Researcher: The binder covers a surface made mostly of strands, where aromatic and aliphatic side chains lie among charged ones. The target is a DUF4783 domain-containing protein from a Saprospiraceae bacterium.

Target sequence: MKTLLLSFVVVTSLAVDQNMESIYQAMSSGQVDQLLAQMDDQIELHVLDHQTIYDKSLVRNHLQKFFQDHKPKSCQPIHKGANKSDETSFTIAKLTTEDGEYRVFFYFKQQGDKFLIQEMRIDQD

Starting binder, 65 residues: MSEFEKILAEFILAYEEVIEENGGDDEDEKLEELMSRFYSLLRNFPSKDKKELLRLFDELERRRR

Structure prediction before any mutation:
């Protein structure tokens, strides 16, 4: 029992870290579909000075336009946080593009067995 | 003092308390939990308030490291 509980805690932490790594890879390559696959149906997207997008059906085009205008080179994590009591986490990363650097933020909440993105923000660095 | 400013003040006090109390043992985990909790409190606040909190996270972590 204690061994299973320890294994469960380790696996949960590793799964959250693996989700974050896949997000950094998708950002560095501009792979919008990989980001969408990890998003909750109720997503909030904020890109620079634009109004917040709450409709997931609009998210693809807005992210595609951002990556077309700001071709990514790399995405490096800066900070992360996790609150186990409400099963949420976040990461902040530096996105380097051909025209500058941006700060990207992802907020996750556990939905069943998965941590899904509920909020994504891209701001000027 | 606005509701947002009150939440920021509470966060800063809690952040400083964690730093003074421990000096590095489980400090990173406590701070990560504190940051996640306070961001969750602001989920329904305006975008500019959430942006300000995230900038404060960056500044505090740079000063600590």
């Amino acid at each position: 029992m204690k061994t299973l509980l320890l294994s469960f805690v380790v696996v949960t932490s590793l799964a959250v870290d693996q989700n974050m790594e896949s997000i950094y890879q998708a950002m560095s390559s501009g792979q919008v579909d990989q980001l969408l696959a990890q998003m909750d149906d109720q997503i909030e997207l904020h890109v620079l000075d634009h109004q917040t997008i709450y409709d997931k059906s609009l998210v693809r085009n807005h992210l595609q336009k951002f990556f077309q205008d700001h071709k990514p080179k790399s995405c490096q994590p800066i900070h992360k946080g996790a609150n186990k009591s409400d099963e949420t986490s976040f990461t902040i990363a530096k996105l380097t593009t051909e025209d500058g650097e941006y700060r990207v933020f992802f907020y996750f909440k556990q939905q069943g067995d998965k941590f899904l993105i509920q909020e994504m923000r891209i701001d000027q660095d | 003092m606005s509701e947002f400013e009150k939440i920021l003040a509470e966060f800063i006090l809690a952040y400083e308390e964690v730093i003074e109390e421990n000096g590095g043992d489980d400090e990173d985990e406590k701070l990560e939990e504190l940051m996640s909790r306070f961001y969750s409190l602001l989920r329904n606040f305006p975008s500019k308030d959430k942006k300000e909190l995230l900038r404060l996270f960056d500044e505090l972590e740079r000063r600590r490291r």

How do they meet?

Modeller: The binder lays its second and third helices across the target's Phe90, Phe105 and Tyr107, with His79, Glu44, Glu119 and Arg103 around them. Every structure and binding outcome here is computed, not measured.

Researcher: Does editing the binder with Glu32Lys and Ser36Phe raise, lower or preserve binding?

Modeller: It lowers predicted binding sharply, so the starting design remains the running best. In the second helix, Glu32 lies against target Lys80 and Gly81, and Ser36 hydrogen-bonds to target Thr88 and the Asn83 backbone. The variant finds no reliable pose. Charge repulsion or crowding could be responsible, but the edits can't be separated.

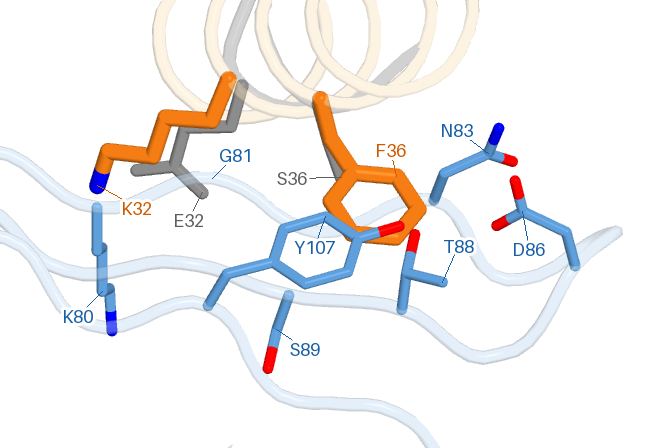
Glu32Lys and Ser36Phe overlaid on the earlier pose near target Lys80, Asn83 and Thr88, with old side chains gray, new ones orange and target residues blue. Only one of the repeated predictions is pictured each time, with dashes for its possible hydrogen bonds; the discussion ignores those that don't recur across predictions.

Researcher: The Arg62Lys variant and the running best bind about equally. True or false?

Modeller: True, as predicted, and the edit is not kept. Neither side chain makes a lasting target contact from this third-helix position, and the charge is unchanged.

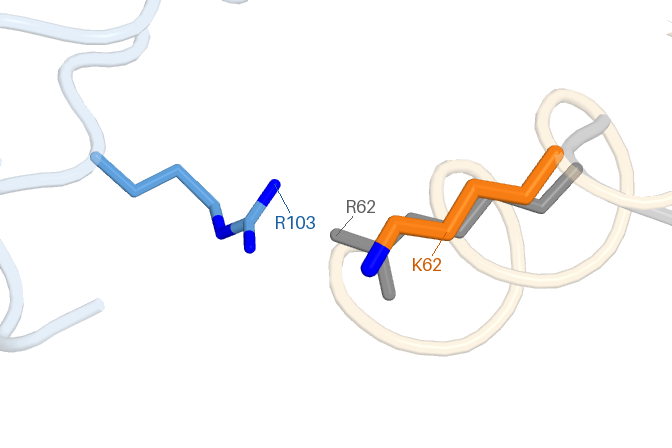
Arg62Lys with target Arg103.

Researcher: What is expected of Glu32Tyr with Ser47Gln?

Modeller: Probably diminished binding, so both are dropped. Tyr32 still touches target Lys80 and Gly81, but the backbone hydrogen bond to target Ala82 goes, as does binder Ser36's bond to target Thr88. In the third helix, Gln47 keeps serine's bond to target Arg121 and adds one to Glu44. The losses may outweigh that gain.

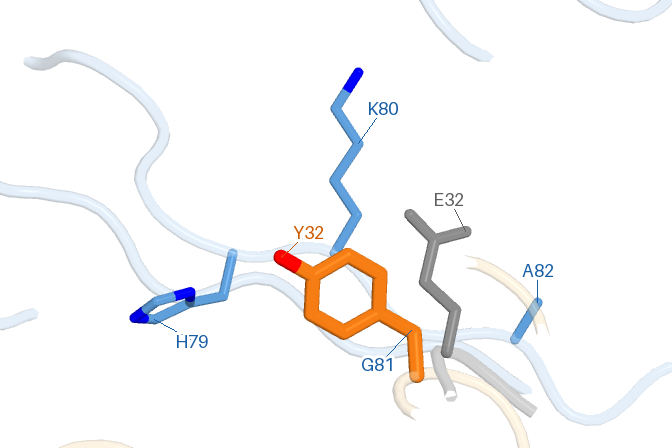
Glu32Tyr near target Lys80, Gly81 and Ala82.

Researcher: Which binds more tightly, the running best or a variant with Met35Phe and Ser40Thr?

Modeller: The variant, by prediction, and it becomes the running best. In the second helix, Met35 touches target Phe90, whereas Phe35 reaches Phe105 too. Thr40 hydrogen-bonds to target Thr88 instead of Tyr107. Binder Leu54 and Phe57 also gain contact with target Ile92, though binder Glu32 loses its backbone bond. Fuller hydrophobic packing is a plausible cause, but the pair shares the credit.

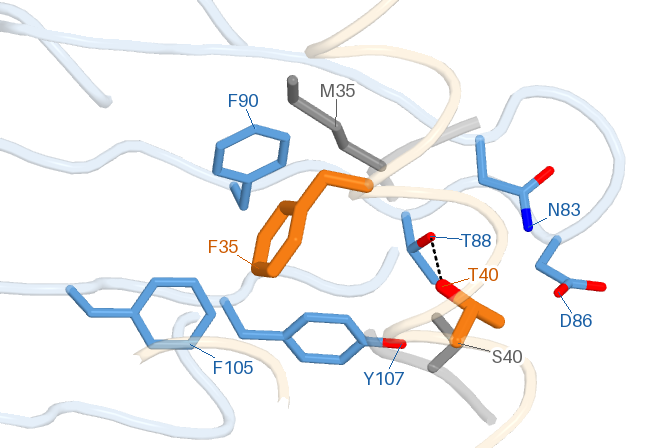
Met35Phe and Ser40Thr with target Phe90, Phe105, Thr88 and Tyr107.

Researcher: Should Phe57Gln be avoided?

Modeller: Yes, predicted binding drops steeply, and Phe57 stays. From the third helix, its ring rests on target His79 and Ile92. Glutamine yields no dependable pose, probably because a flexible, polar side chain replaces that broad nonpolar face poorly.

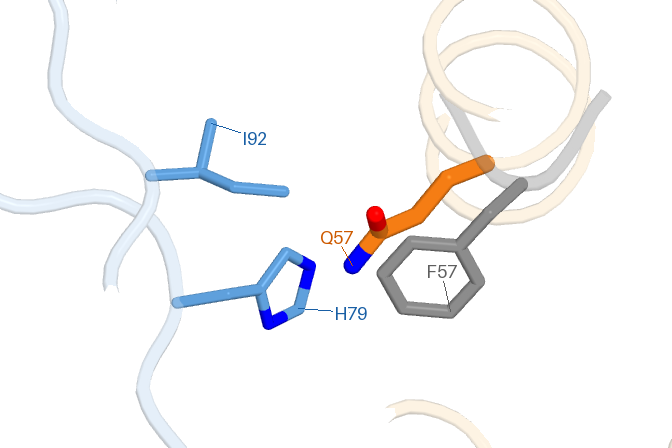
Phe57Gln with target His79 and Ile92.

Researcher: Does Phe57Ala raise, lower or preserve binding?

Modeller: It lowers modelled binding greatly and is discarded. Again the binder has no settled placement. Alanine is nonpolar but probably too short to reach target His79 and Ile92, suggesting that size matters too.

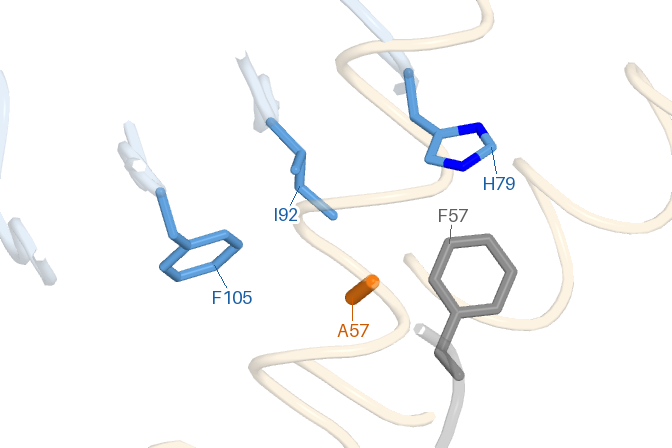
Phe57Ala overlaid on the earlier pose, with target His79, Ile92 and Phe105.

Researcher: The Glu61Met variant binds about as well as the running best. True or false?

Modeller: False; it is predicted to bind better and is carried forward. Both side chains lie against target His79, a turn beyond binder Phe57, but methionine may cover the ring without the cost of burying a charge. Elsewhere, binder Tyr39 and Ser47 gain hydrogen bonds to target Arg121, and binder Thr40 to target Asp86, while binder Arg43 loses its salt bridge to target Glu119.

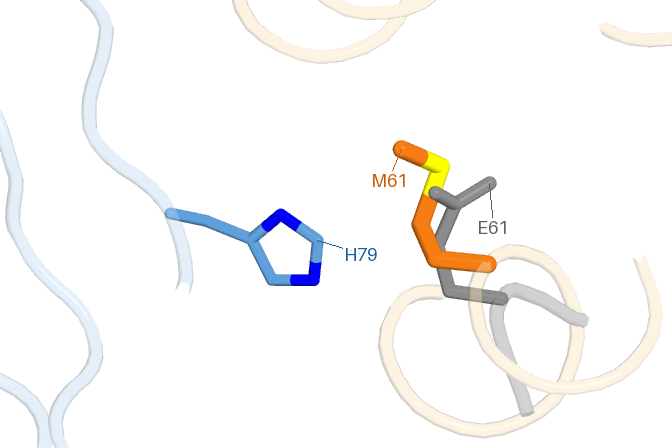
Glu61Met with target His79.

Researcher: What is the expected outcome of Glu32Asp?

Modeller: Probably much weaker binding, so Glu32 stays. In the running best it hydrogen-bonds to target His79 and lies against His79, Lys80 and Phe90. Aspartate keeps the last two contacts but loses His79. With the same charge and one carbon fewer, it seems to lack the reach.

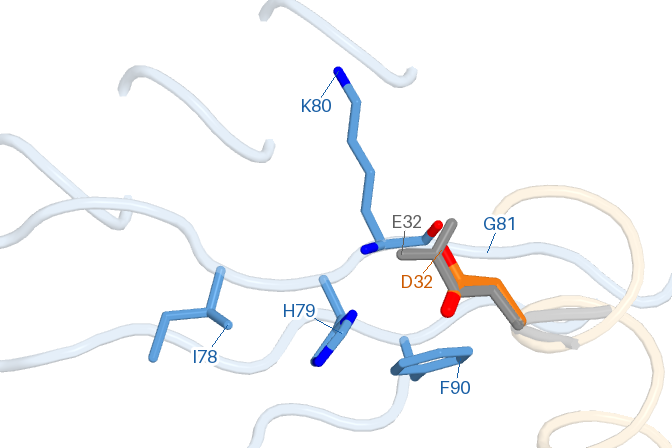
Glu32Asp with target His79, Lys80 and Phe90.

Researcher: Which binds more tightly, the Phe57His variant or the running best?

Modeller: The running best, by a wide predicted margin, and it stands. Phe57 now touches target His79, Phe90 and Ile92, while histidine retains only His79. A smaller, polar ring apparently can't serve the hydrophobic part of this site.

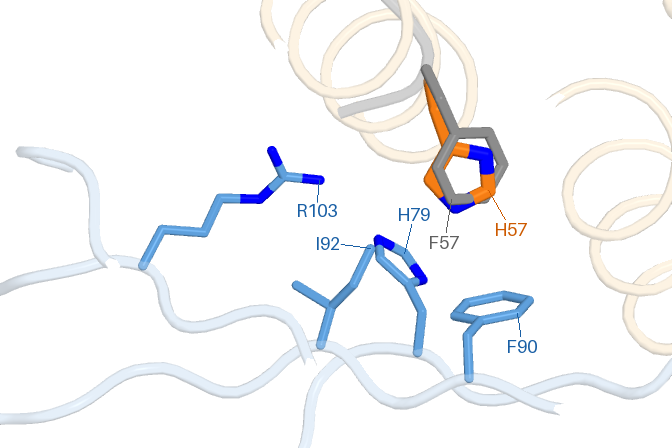
Phe57His with target His79, Phe90 and Ile92.

Researcher: Should Glu33Asn with Lys50Ser be avoided?

Modeller: Yes, modelled binding falls heavily, with no trustworthy pose, and neither is kept. Binder Glu33 only grazes target Ala82, but Lys50, in the third helix, forms salt bridges with target Glu44 and Glu119. Losing those is the likelier cause, though this round doesn't isolate it.

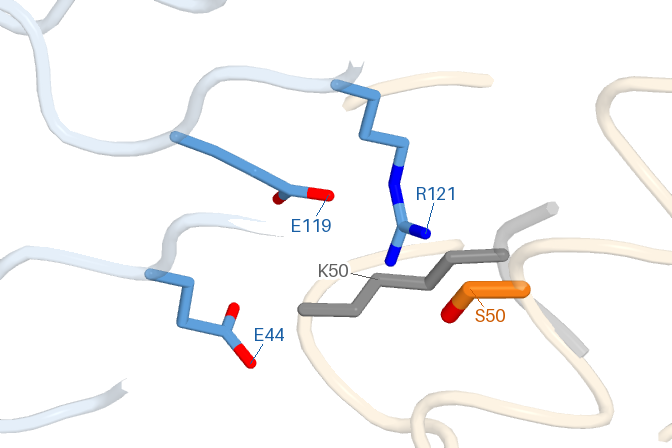
Lys50Ser overlaid on the earlier pose, with target Glu44, Glu119 and Arg121.

Researcher: Does Phe35Ala raise, lower or preserve binding?

Modeller: It lowers predicted binding sharply, so Phe35 stays. The ring spans target Phe90 and Phe105, and with alanine the complex becomes uncertain. A methyl group presumably leaves that aromatic patch uncovered.

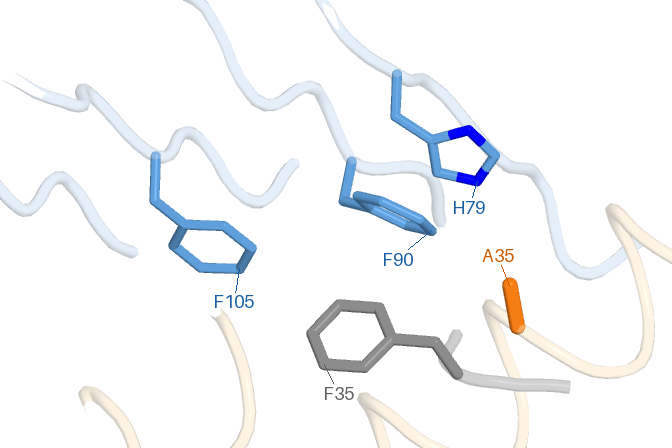
Phe35Ala with target His79, Phe90 and Phe105.

Researcher: The Lys50Pro variant and the running best bind about equally. True or false?

Modeller: False; it is predicted to bind far worse and is set aside. No convincing pose emerges. Proline, like serine, cannot pair with target Glu44 and Glu119, and it may also distort the helix.

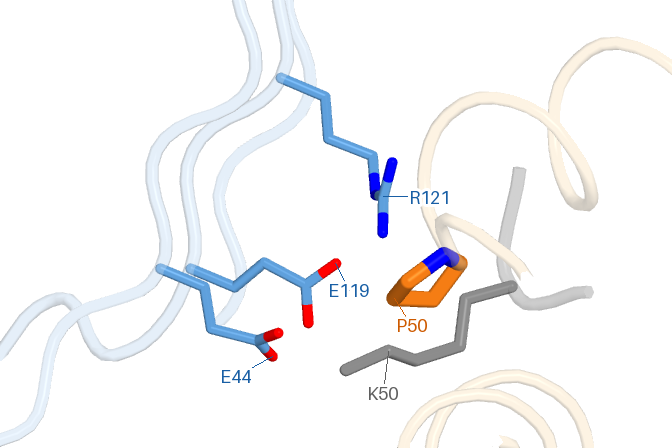
Lys50Pro overlaid on the earlier pose, with target Glu44, Glu119 and Arg121.

Researcher: What is expected of Phe35Met with Arg37Lys?

Modeller: Probably greatly diminished binding, and both are dropped. Binder Phe35 covers target Phe90 and Phe105, and binder Arg37 touches target Asn83; the variant has no reliable pose. Methionine may cover the rings less fully, but the starting design docks with it, so that alone doesn't explain so large a loss.

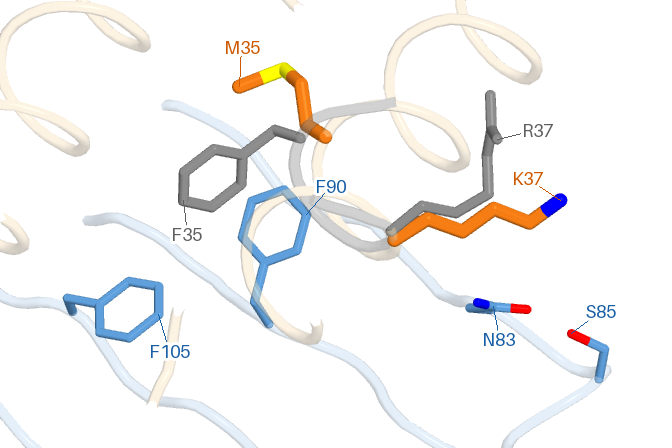
Phe35Met and Arg37Lys with target Phe90, Phe105 and Asn83.

Researcher: Which binds more tightly, the Arg55Asp variant or the running best?

Modeller: The variant, in the model, making it the new running best. Arg55, in the third helix, has no stable partner, whereas aspartate forms a salt bridge with target Arg103. Matching that charge seems to outweigh a cost at binder Lys51, which loses its salt bridge to target Asp123 and moves near Arg103.

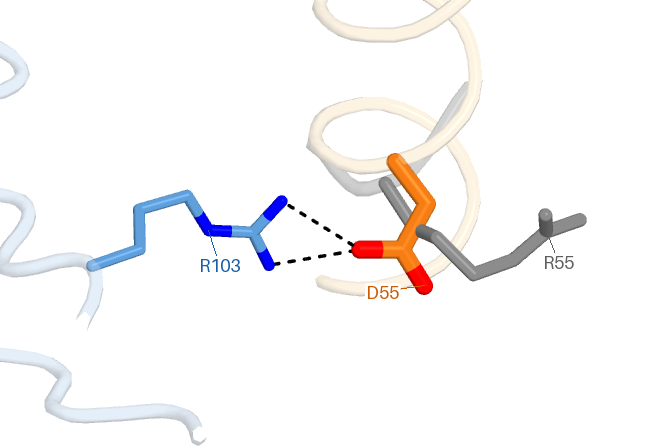
Arg55Asp with target Arg103.

Researcher: Should Ser36Leu be avoided?

Modeller: On this design, yes: predicted binding drops steeply, and Ser36 stays. Serine touches target Ala82 and Phe90 and hydrogen-bonds to the Asn83 backbone. Leucine loses that bond and meets target Phe90, Phe105 and Tyr107, with the binder in a different pose. The added bulk may favor a poorer arrangement.

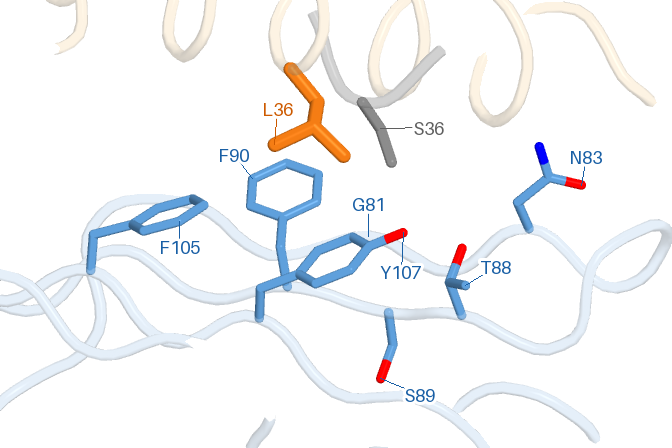
Ser36Leu with target Asn83, Phe90, Phe105 and Tyr107.

Researcher: Does Tyr39Arg raise, lower or preserve binding?

Modeller: It lowers computed binding greatly and is not kept. From the second helix, Tyr39 lies against target Phe105 and Tyr107 and hydrogen-bonds to Glu119. Arginine could in principle pair with that glutamate, yet no credible pose results, suggesting the ring's packing is important.

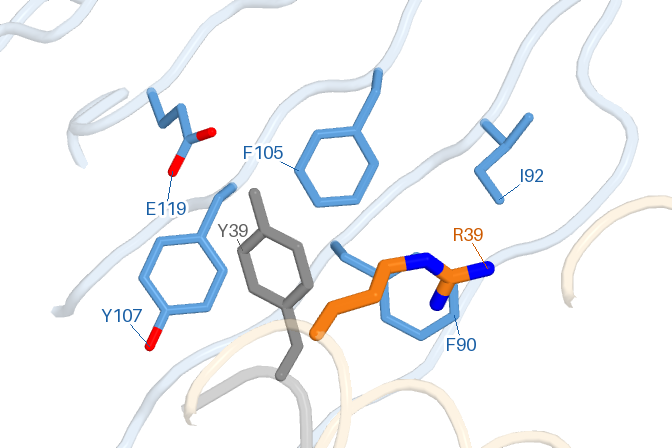
Tyr39Arg overlaid on the earlier pose, with target Phe105, Tyr107 and Glu119.

Researcher: A variant with Glu32Gln and Ser36Leu binds about as well as the running best. True or false?

Modeller: False; it is predicted to bind better, and both edits are kept. Gln32 preserves glutamate's length, its hydrogen bond to target His79 and its packing, without the charge. Leu36 gives up serine's backbone bond but nestles among target Ala82, Asn83, Thr88, Ser89, Phe90 and Tyr107. Since leucine alone fares so poorly, its effect evidently depends on position 32. The contacts don't show why, and Glu32Gln alone is untested.

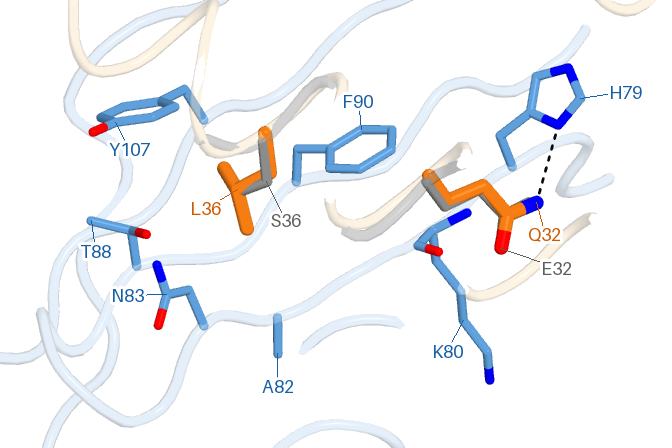
Glu32Gln and Ser36Leu with target His79, Asn83, Thr88, Phe90 and Tyr107.

Researcher: Which design is best overall?

Modeller: That last one, carrying Glu32Gln, Met35Phe, Ser36Leu, Ser40Thr, Arg55Asp and Glu61Met. It has a confidently modelled interface and is predicted to bind far better than the start.

Final sequence: MSEFEKILAEFILAYEEVIEENGGDDEDEKLQELFLRFYTLLRNFPSKDKKELLDLFDELMRRRR

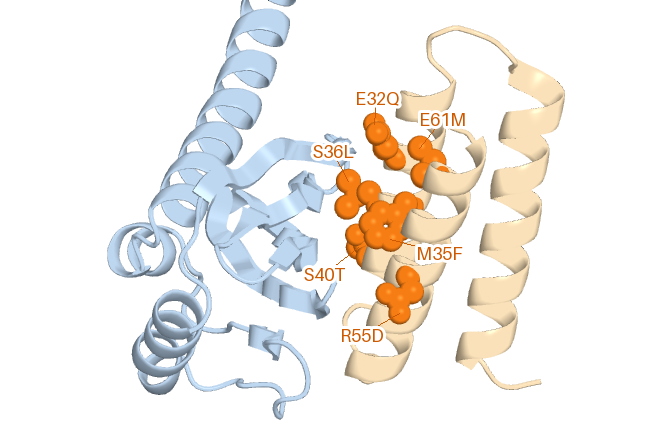
The whole final complex, with the target pale blue, the binder pale orange and side chains that differ from the start as orange spheres.

Researcher: What does this target want from a binder?

Modeller: The predictions favor an aromatic core: binder Phe35 on target Phe90 and Phe105, binder Tyr39 on target Phe105 and Tyr107, and binder Phe57 on target His79, Phe90 and Ile92. Beside target His79, they favor methionine at binder position 61 and a side chain at 32 long enough to hydrogen-bond to it, glutamate or glutamine. Around the core, they favor complementary charges, with binder Lys50 facing target Glu44 and Glu119, and binder Asp55 facing target Arg103.

They disfavor smaller or more polar replacements for the binder's core rings, aspartate at 32 and proline at 50. Leucine at 36 is favored only alongside Gln32, so an edit that fares poorly alone can still be worth trying with a neighbor changed.